The target is a bacterial peptidyl-prolyl cis-trans isomerase.

Target sequence: MGKTAVIKTSRGDITVALEGNLTPKTVSNFIALAHTGFYDGLTFHRREEGFVIQGGDPNGNGSGGSGYTVDAEIVPELRHEAYVIATARLADQVNPTRASSGSQFYITLAAAPFLDGAYTVFGRVIDGTDVVDAILVGDEIVTVEIR

Starting nanobody: QVQLQESGGGLVQAGGSLRLSCAASGNTSSISLMGWYRQAPGKERELVASIASGGGTDYADSVKGRFTISRDNAKNTVYLQMNSLKPEDTAVYYCAAVKNLYYRVPYRFPSDWDYWGQGTQVTVSS

Structure prediction before any mutation:
């Protein structure tokens, strides 16, 4: 039984179904950060057209996070389809276990199958894909609500 | 702030070897990732290999087992040893570098890299 997150942004709401059974460490961490207000006021610091938007860094530039990593939960059932949410991480050469950023995440704008098997996908957008498409660099995460 | 200079390109027969070098100069103390991209005619630029300051490496599937990236920290120089070359390896090879490691997905877009060399041509004849 999965929980739903509502990522309230300066552009509107993005509703995400979380895959708590398949990626329990990743989802539990996301929920904990949401409950503490960790994401409040953070931004989407990166947008690659036709690929992803990325956010969740308190430094606002990709270099920071929660101060810890989360074990990779890379499962074949969870693929990089359009409008999934997944964790950013450091490159393989400094991160051989593929551990996730404790806080940084991306949402796909289009299918990206070349990432399958390499990154932890932990949810999918079930409402607000128009909001995802509209996000620009600097847009704010107002708060993340868990339902 | 950081300049990258490639050398070692040229013409080689299929099955042959070349060694590319990339010397970094300027404010090099915080370069944490260096690598090689290539761009074949009519193709997009693609990552070939990368190496972190701590020695960790990454390779494109198409070059695994044939190419070796290495680093001489004293000279701020990165090398790409290219063995068993094939005509499909023909491309302009670009050195690139990243200051400060970032959490990104993935380090495969040119926009992910802060510094670039001018490129060196590698041509593999059949």
């Amino acid at each position: 039984m999965g929980k739903t997150a509502v990522i309230k942004t300066s552009r509107g709401d993005i509703t995400v179904a979380l895959e708590g059974n398949l990626t329990p460490k990743t989802v539990s961490n996301f929920i904990a950060l949401a409950h503490t207000g960790f994401y409040d006021g953070l931004t989407f610091h990166r947008r690659e057209e036709g690929f992803v938007i990325q956010g969740g860094d308190p430094n606002g530039n990709g270099s920071g996070g929660s101060g810890y990593t989360v074990d990779a939960e890379i499962v074949p059932e969870l693929r990089h389809e359009a409008y999934v949410i997944a964790t950013a991480r450091l490159a393989d050469q400094v991160n051989p276990t593929r551990a996730s950023s404790g806080s940084q995440f991306y949402i796909t704008l289009a299918a990206a199958p070349f990432l399958d098997g390499a990154y932890t996908v932990f949810g999918r957008v079930i409402d607000g894909t128009d909001v995802v498409d509209a996000i620009l660099v600097g847009d704010e995460i107002v708060t993340v609500e868990i339902r | 702030q950081v300049q990258l200079q490639e050398s070692g390109g040229g013409l080689v027969q299929a099955g042959g070897s070349l060694r590319l070098s990339c010397a970094a100069s300027g404010n090099t103390s915080s370069i944490s990732l260096m690598g090689w991209y290539r761009q074949a005619p009519g193709k997009e630029r693609e990552l070939v290999a990368s190496i972190a300051s701590g020695g960790g490496t990454d390779y494109a599937d198409s070059v695994k087992g044939r190419f070796t990236i290495s680093r001489d920290n004293a000279k701020n120089t990165v090398y790409l040893q290219m063995n068993s070359l094939k005509p499909e390896d023909t491309a302009v090879y670009y050195c690139a570098a990243v200051k400060n490691l970032y959490y990104r997905v993935p380090y495969r877009f040119p926009s992910d890299w802060d510094y670039w060399g001018q490129g060196t041509q590698v041509t593999v004849s059949s």

All structures here were predicted, and every binding outcome was computed from their interfaces rather than measured.

## Mutant 1: G56R

The first substitution put arginine in place of Gly56 in the binder's CDR2. The starting nanobody could not be docked reliably, so the glycine had no assignable contacts. Under G56R, the predicted affinity hardly moved. The placement stayed uncertain, and the starting design remained the running best.

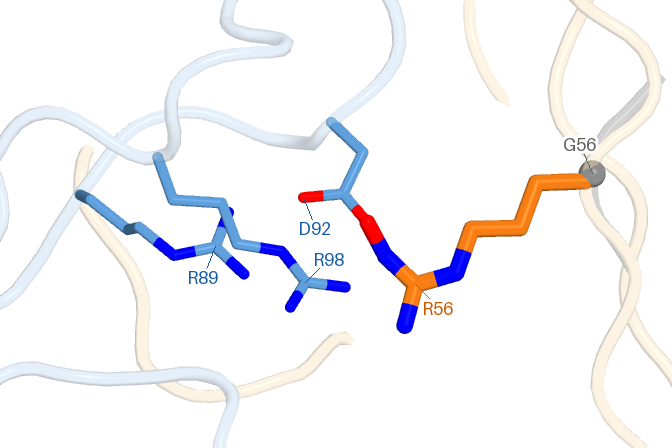
G56R near target Arg89, Asp92 and Arg98, with the old binder laid onto the new pose (old side chain gray, new one orange, target residues blue). In every panel, a dashed line is a polar contact in that particular model; the text follows the consensus of the predictions, so the two can differ.

## Mutant 2: V105I

In CDR3, binder Val105, also without known partners, became the slightly larger isoleucine. This mutant was predicted to bind about as strongly as the running best. The extra carbon did not settle the nanobody on the target, and valine was retained.

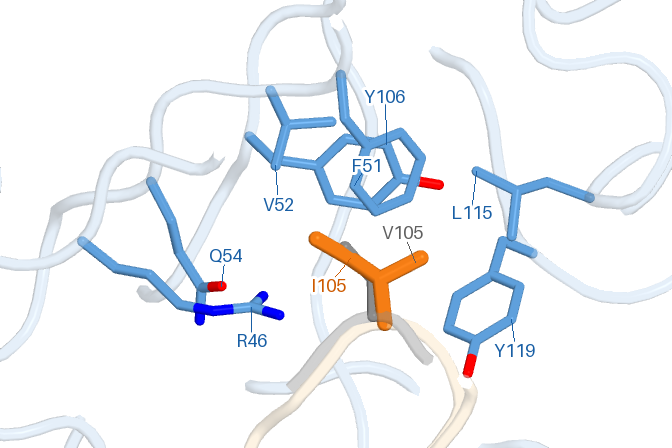
V105I with target Arg46, Phe51, Tyr106 and Leu115.

## Mutant 3: P106D

P106D exchanged a rigid CDR3 proline, whose contacts were likewise undefined, for an acidic residue. Modelled binding came out roughly on par with the running best. No convincing binding mode emerged, and the substitution was dropped.

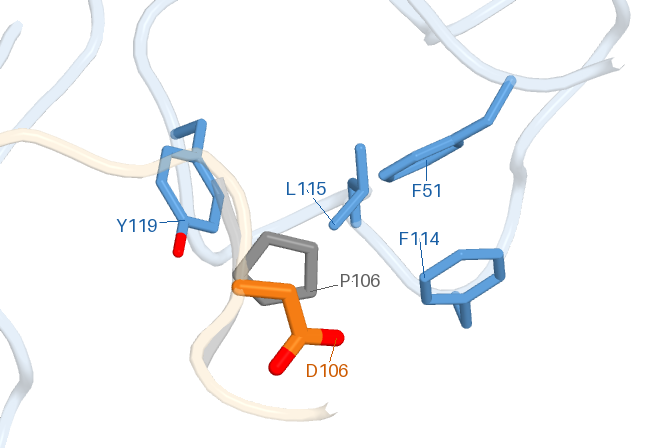
P106D with target Phe51, Phe114, Leu115 and Tyr119.

## Mutant 4: Y102R

Binder Tyr102, another CDR3 residue with no established contacts, became arginine. The prediction pointed to a better binder, and Y102R became the running best.

The nanobody now had a credible pose, with Arg102 lying against target Gly62 and the neighbouring CDR3 residues engaging the target's strands and loops. A flexible, polar side chain may suit this loop better than an aromatic ring, although that contact alone hardly explains the gain.

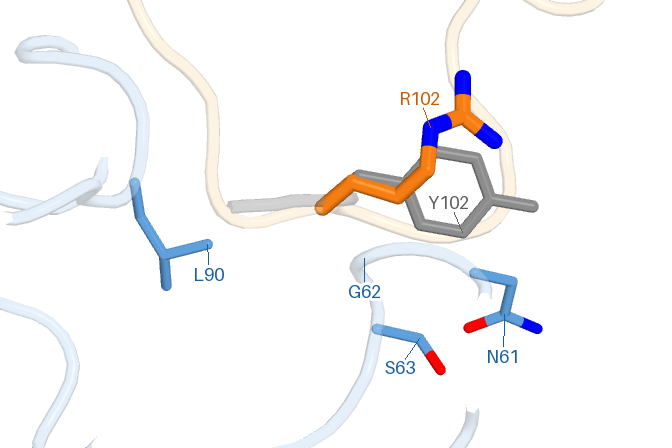
Y102R beside target Asn61, Gly62, Ser63 and Leu90.

## Mutant 5: D112K

D112K reversed the charge of a CDR3 aspartate that just grazed target Arg46. The predicted interaction suffered badly. The complex lost its defined arrangement, perhaps because a lysine near Arg46 turned a mild electrostatic attraction into repulsion. Asp112 stayed.

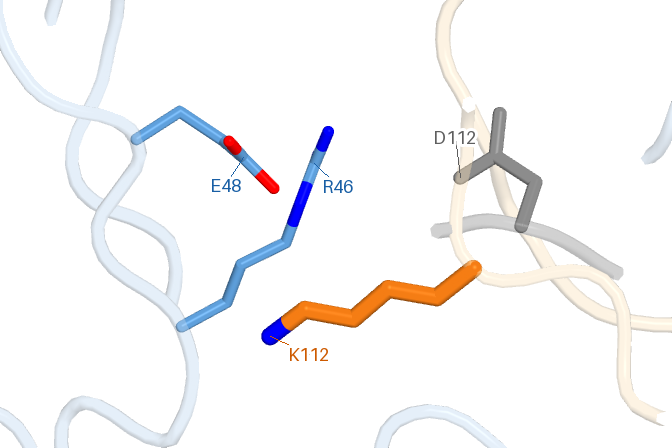
D112K laid onto the earlier design's pose, with target Arg46 and Glu48.

## Mutant 6: V105L

Leucine was tried next at binder Val105, which now nestled against target Tyr106, Leu115 and Tyr119 while its backbone hydrogen-bonded to Arg46. With V105L swapped in, the nanobody ended up a weaker predicted binder. It could no longer be placed reliably. Since both residues are hydrophobic, shape or backbone preference was the likelier problem.

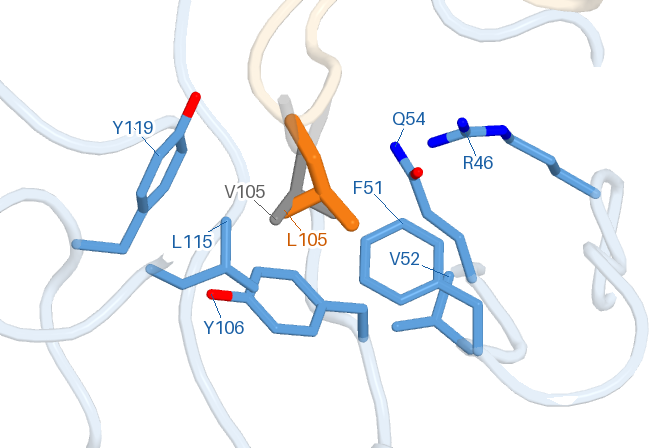
V105L with target Arg46, Tyr106, Leu115 and Tyr119.

## Mutant 7: F109S

Phe109 in the binder's CDR3, which rested against target Phe51, was cut back to serine. Under F109S, the computed affinity moved downward. No dependable pose remained, suggesting that the aromatic contact helped steady the loop in this design.

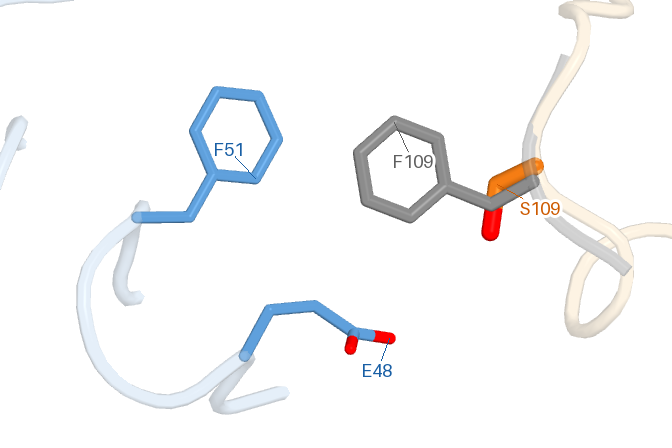
F109S laid onto the earlier design's pose, with target Glu48 and Phe51.

## Mutant 8: S111L

S111L replaced a CDR3 serine that hydrogen-bonded to target Glu48. The mutant was predicted to bind more weakly than the running best. Its docking became uncertain, plausibly because leucine offers a carboxylate only hydrocarbon where serine offers a hydroxyl.

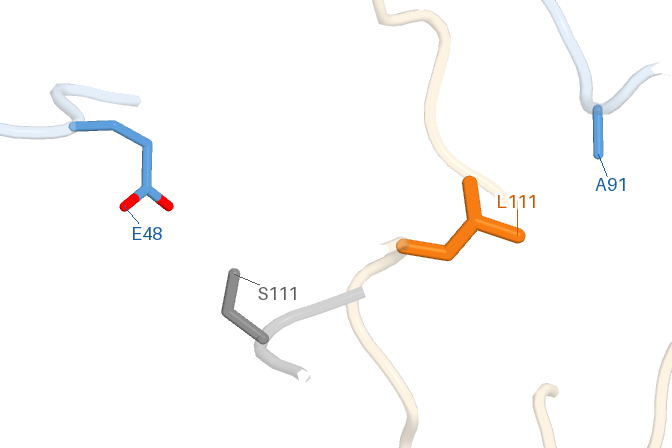
S111L laid onto the earlier design's pose, with target Glu48 and Ala91.

## Mutant 9: R102V and Y103D

Two CDR3 neighbours changed together, Arg102 to valine and Tyr103 to aspartate. The arginine had touched target Gly62. The tyrosine had lain among target Arg89, Leu90, Ser101 and Gln104, its backbone hydrogen-bonding to Gln54 and to the backbone of Gly62.

The pair probably made a worse binder, according to the prediction. The pose was no longer trustworthy. Losing the well-packed ring is a reasonable explanation, but the two effects cannot be separated.

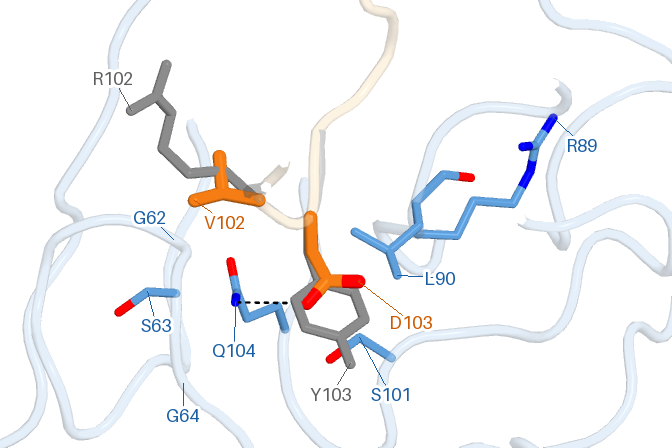
R102V and Y103D with target Gly62, Arg89, Leu90 and Gln104.

## Mutant 10: R104F

With the running best still carrying only Y102R, binder Arg104 in CDR3 became phenylalanine. The arginine had pressed against target Arg46, bringing like charges together, and shared a main-chain hydrogen bond with target Arg89. The predicted interaction benefited greatly, and R104F was carried forward.

The pose shifted, and Phe104 settled into a largely hydrophobic pocket formed by target Phe51, Val52, Gln54, Ala88, Tyr106, Leu115 and Tyr119. Its backbone kept the bond to Arg89 and gained one to Arg46. Binder Val105 gave up its own bond to Arg46 and its contacts with target Tyr106 and Leu115. Phenylalanine seems to have taken over the valine's site and filled it more completely, while also removing the charge repulsion.

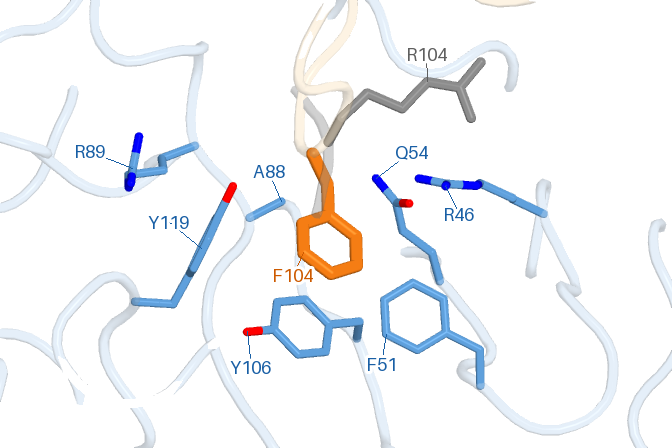
R104F among target Arg46, Phe51, Ala88, Tyr106 and Tyr119.

## Mutant 11: N100K and F109Y

N100K and F109Y altered two CDR3 residues, neither of which touched the target consistently in the shifted pose. Modelled binding was tighter than for the running best, so both were kept alongside Y102R and R104F.

Lys100 reached target Ser63, Tyr109 still had no regular partner, and the backbone of binder Gly56 gained a hydrogen bond to target Gln93. These new contacts may account for the gain, but neither substitution was tested alone.

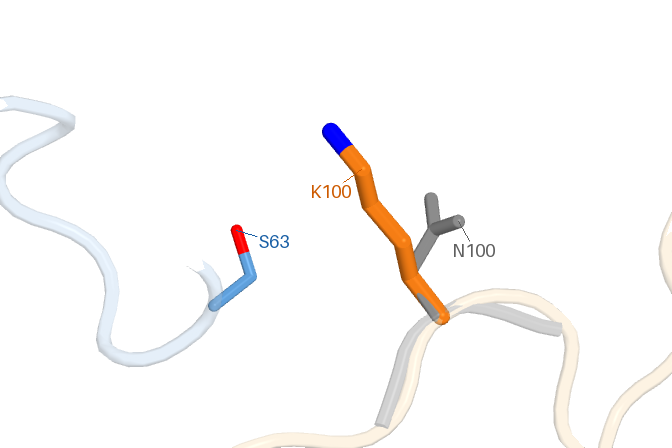
N100K beside target Ser63.

## Mutant 12: L33R

Binder Leu33 in CDR1, which only brushed target Gln93, became arginine. This swap left a far weaker predicted binder, with no reliable placement. So slight a contact does not explain the loss. The leucine may instead support the nanobody's own loops in a way that a long, charged residue cannot.

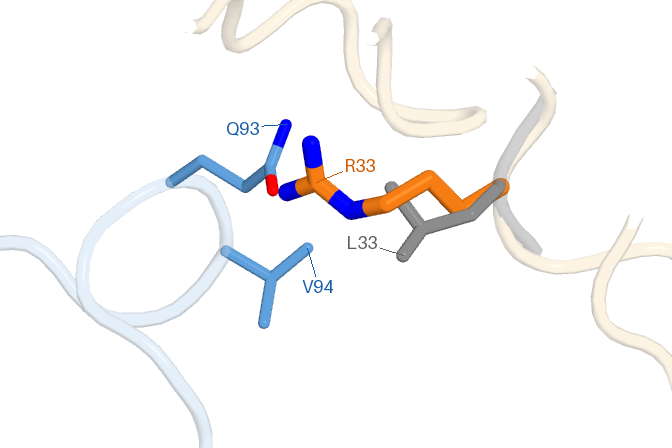
L33R laid onto the earlier design's pose, with target Gln93 and Val94.

## Mutant 13: F104Y

F104Y added a hydroxyl to the binder ring that sat among target Phe51, Ala88, Leu115 and their neighbours. Under this substitution, the predicted affinity fell steeply. The nanobody lost its defined pose, which suggests that the pocket had neither room nor a suitable partner for a polar group at the ring's tip.

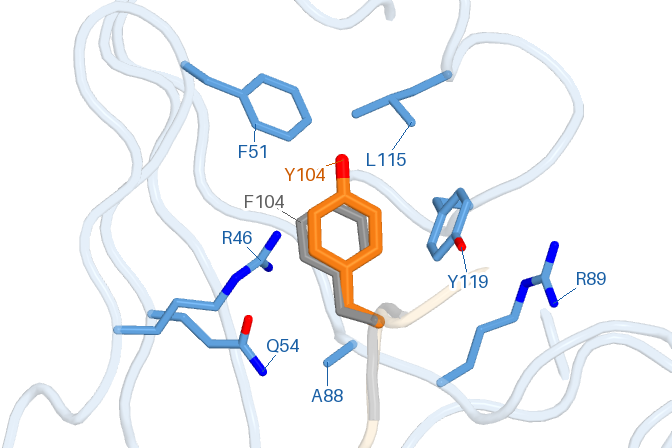
F104Y with target Phe51, Gln54, Ala88, Leu115 and Tyr119.

## Mutant 14: S50P and F104N

S50P replaced a CDR2 serine that hydrogen-bonded to target Gln93, while F104N replaced the pocket-filling ring with a small amide. The mutant was expected to bind far more weakly than the running best.

Its position on the target was unresolved. Proline could have distorted the binder's backbone as well as removing the hydroxyl, and asparagine is a poor match for a hydrophobic cavity. Either or both could be responsible.

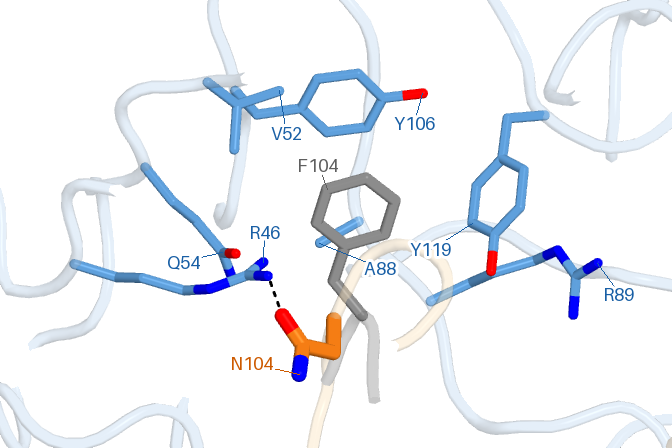
F104N with target Val52, Gln54, Ala88 and Tyr106.

## Mutant 15: L101Y

Binder Leu101 in CDR3, which leaned on target Val94, became tyrosine. The prediction indicated a worse binder, and leucine was retained. Tyr101 still touched Val94, so the contacts give no clear reason, though the aliphatic side chain may simply fit the valine better.

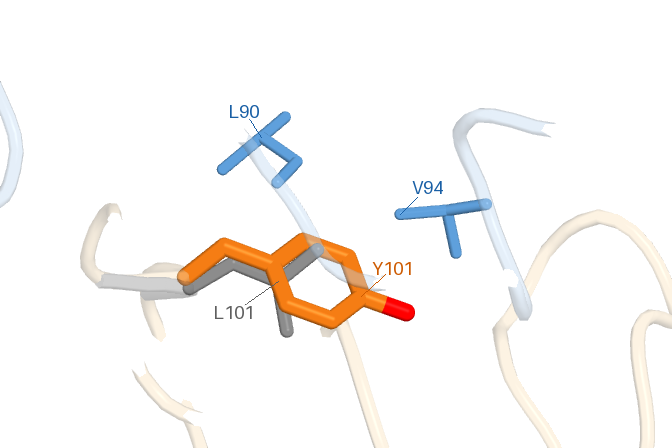
L101Y beside target Leu90 and Val94.

## Mutant 16: D58L and F104W

D58L changed a CDR2 aspartate in marginal contact with target Gln93, and F104W enlarged the binder's ring in the pocket. The modelled interaction suffered heavily.

Leu58 made fuller contact with Gln93, but binder Gly56 lost its hydrogen bond to that residue. Trp104 touched only target Arg46, without the pocket contacts or backbone bonds that phenylalanine had made. The indole was probably too large to enter, although D58L may have contributed.

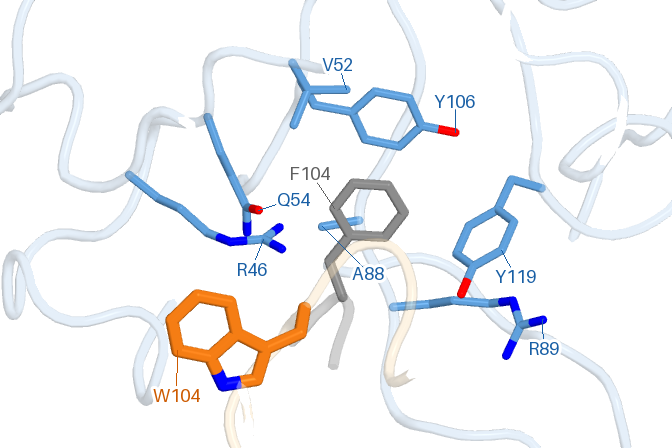
F104W with target Arg46, Val52, Ala88 and Tyr119.

## Mutant 17: F104Q

Here the binder's pocket residue, Phe104, became glutamine with no accompanying change. Computed binding was far looser than for the running best, and no credible pose survived. A flexible amide presumably costs too much to bury and cannot reproduce the ring's broad nonpolar surface.

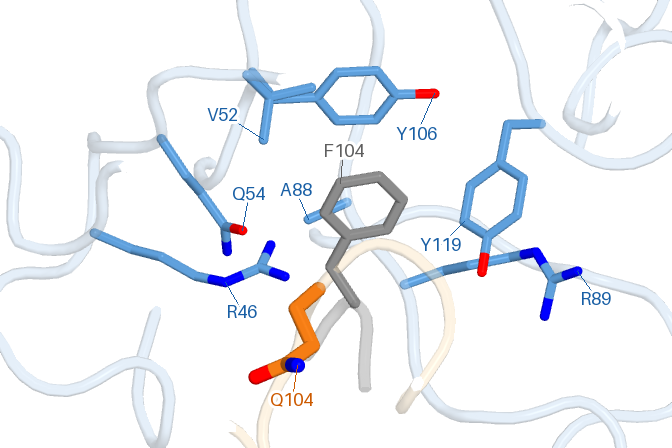
F104Q with target Val52, Gln54, Tyr106 and Tyr119.

## Mutant 18: Y103S and F104M

Y103S and F104M removed adjacent CDR3 rings, the first lying between the target's Ser63 and Leu90 loops and the second filling the pocket. With both swapped in, the nanobody ended up a much weaker predicted binder.

Both positions kept their backbone hydrogen bonds. Ser103 still touched target Ala88 and Arg89 but lost Ser63, Leu90, Ser101 and Gln104. Met104 occupied the pocket without reaching target Val52 or Gln54, and binder Gly56 lost its bond to target Gln93. The surviving backbone bonds apparently could not make up for thinner packing, though each substitution's share is unknown.

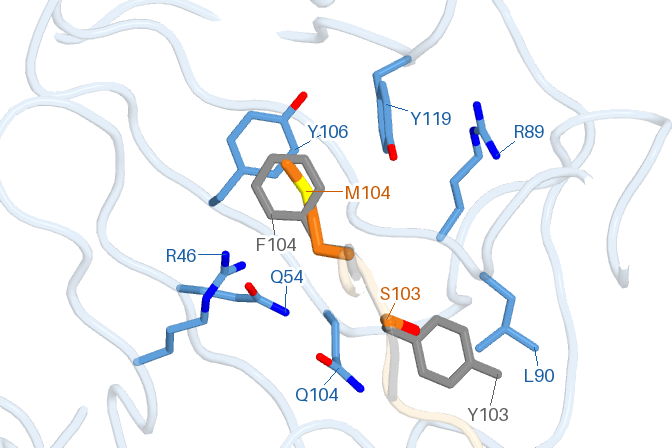
Y103S and F104M with target Gln54, Arg89, Leu90, Gln104 and Tyr106.

## What the predictions favor

The best design overall was mutant 11, carrying N100K, Y102R, R104F and F109Y. It was predicted to bind far better than the starting nanobody, with moderate confidence in its interface.

Final sequence: QVQLQESGGGLVQAGGSLRLSCAASGNTSSISLMGWYRQAPGKERELVASIASGGGTDYADSVKGRFTISRDNAKNTVYLQMNSLKPEDTAVYYCAAVKKLRYFVPYRYPSDWDYWGQGTQVTVSS

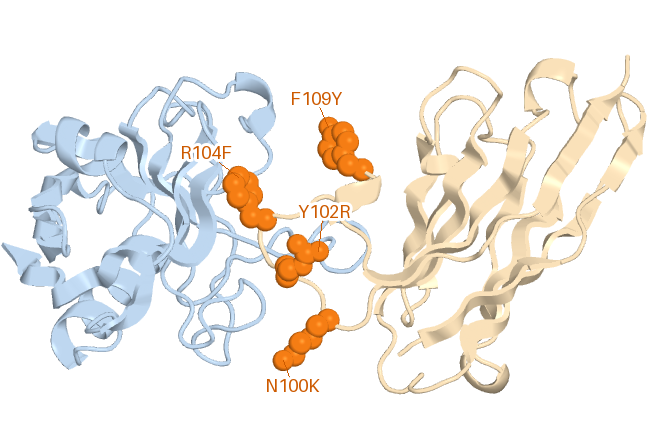
The final complex, with the target pale blue, the binder pale orange and the side chains that differ from the start as orange spheres.

The predictions favor an interface carried by binder positions 103 and 104, whose backbone hydrogen-bonds to target Arg46, Gln54, Gly62 and Arg89. Position 104 calls for phenylalanine, a nonpolar ring that fits the pocket around target Phe51, Tyr106 and Leu115. Position 103 appears to suit tyrosine, although it was only ever replaced in double mutants.

Around this core, the favored binder sets Leu101 against target Val94, Arg102 against Gly62 and Lys100 against Ser63, while its Ser50 and Gly56 hydrogen-bond to target Gln93.

The predictions argue against arginine, glutamine and even tyrosine at binder position 104. Asparagine, tryptophan and methionine also fared badly there, each alongside a second substitution. Arginine at binder position 33 and tyrosine at 101 were disfavored too, as were leucine at 105 or 111, serine at 109 and lysine at 112, though those four were tested only before the pose shifted.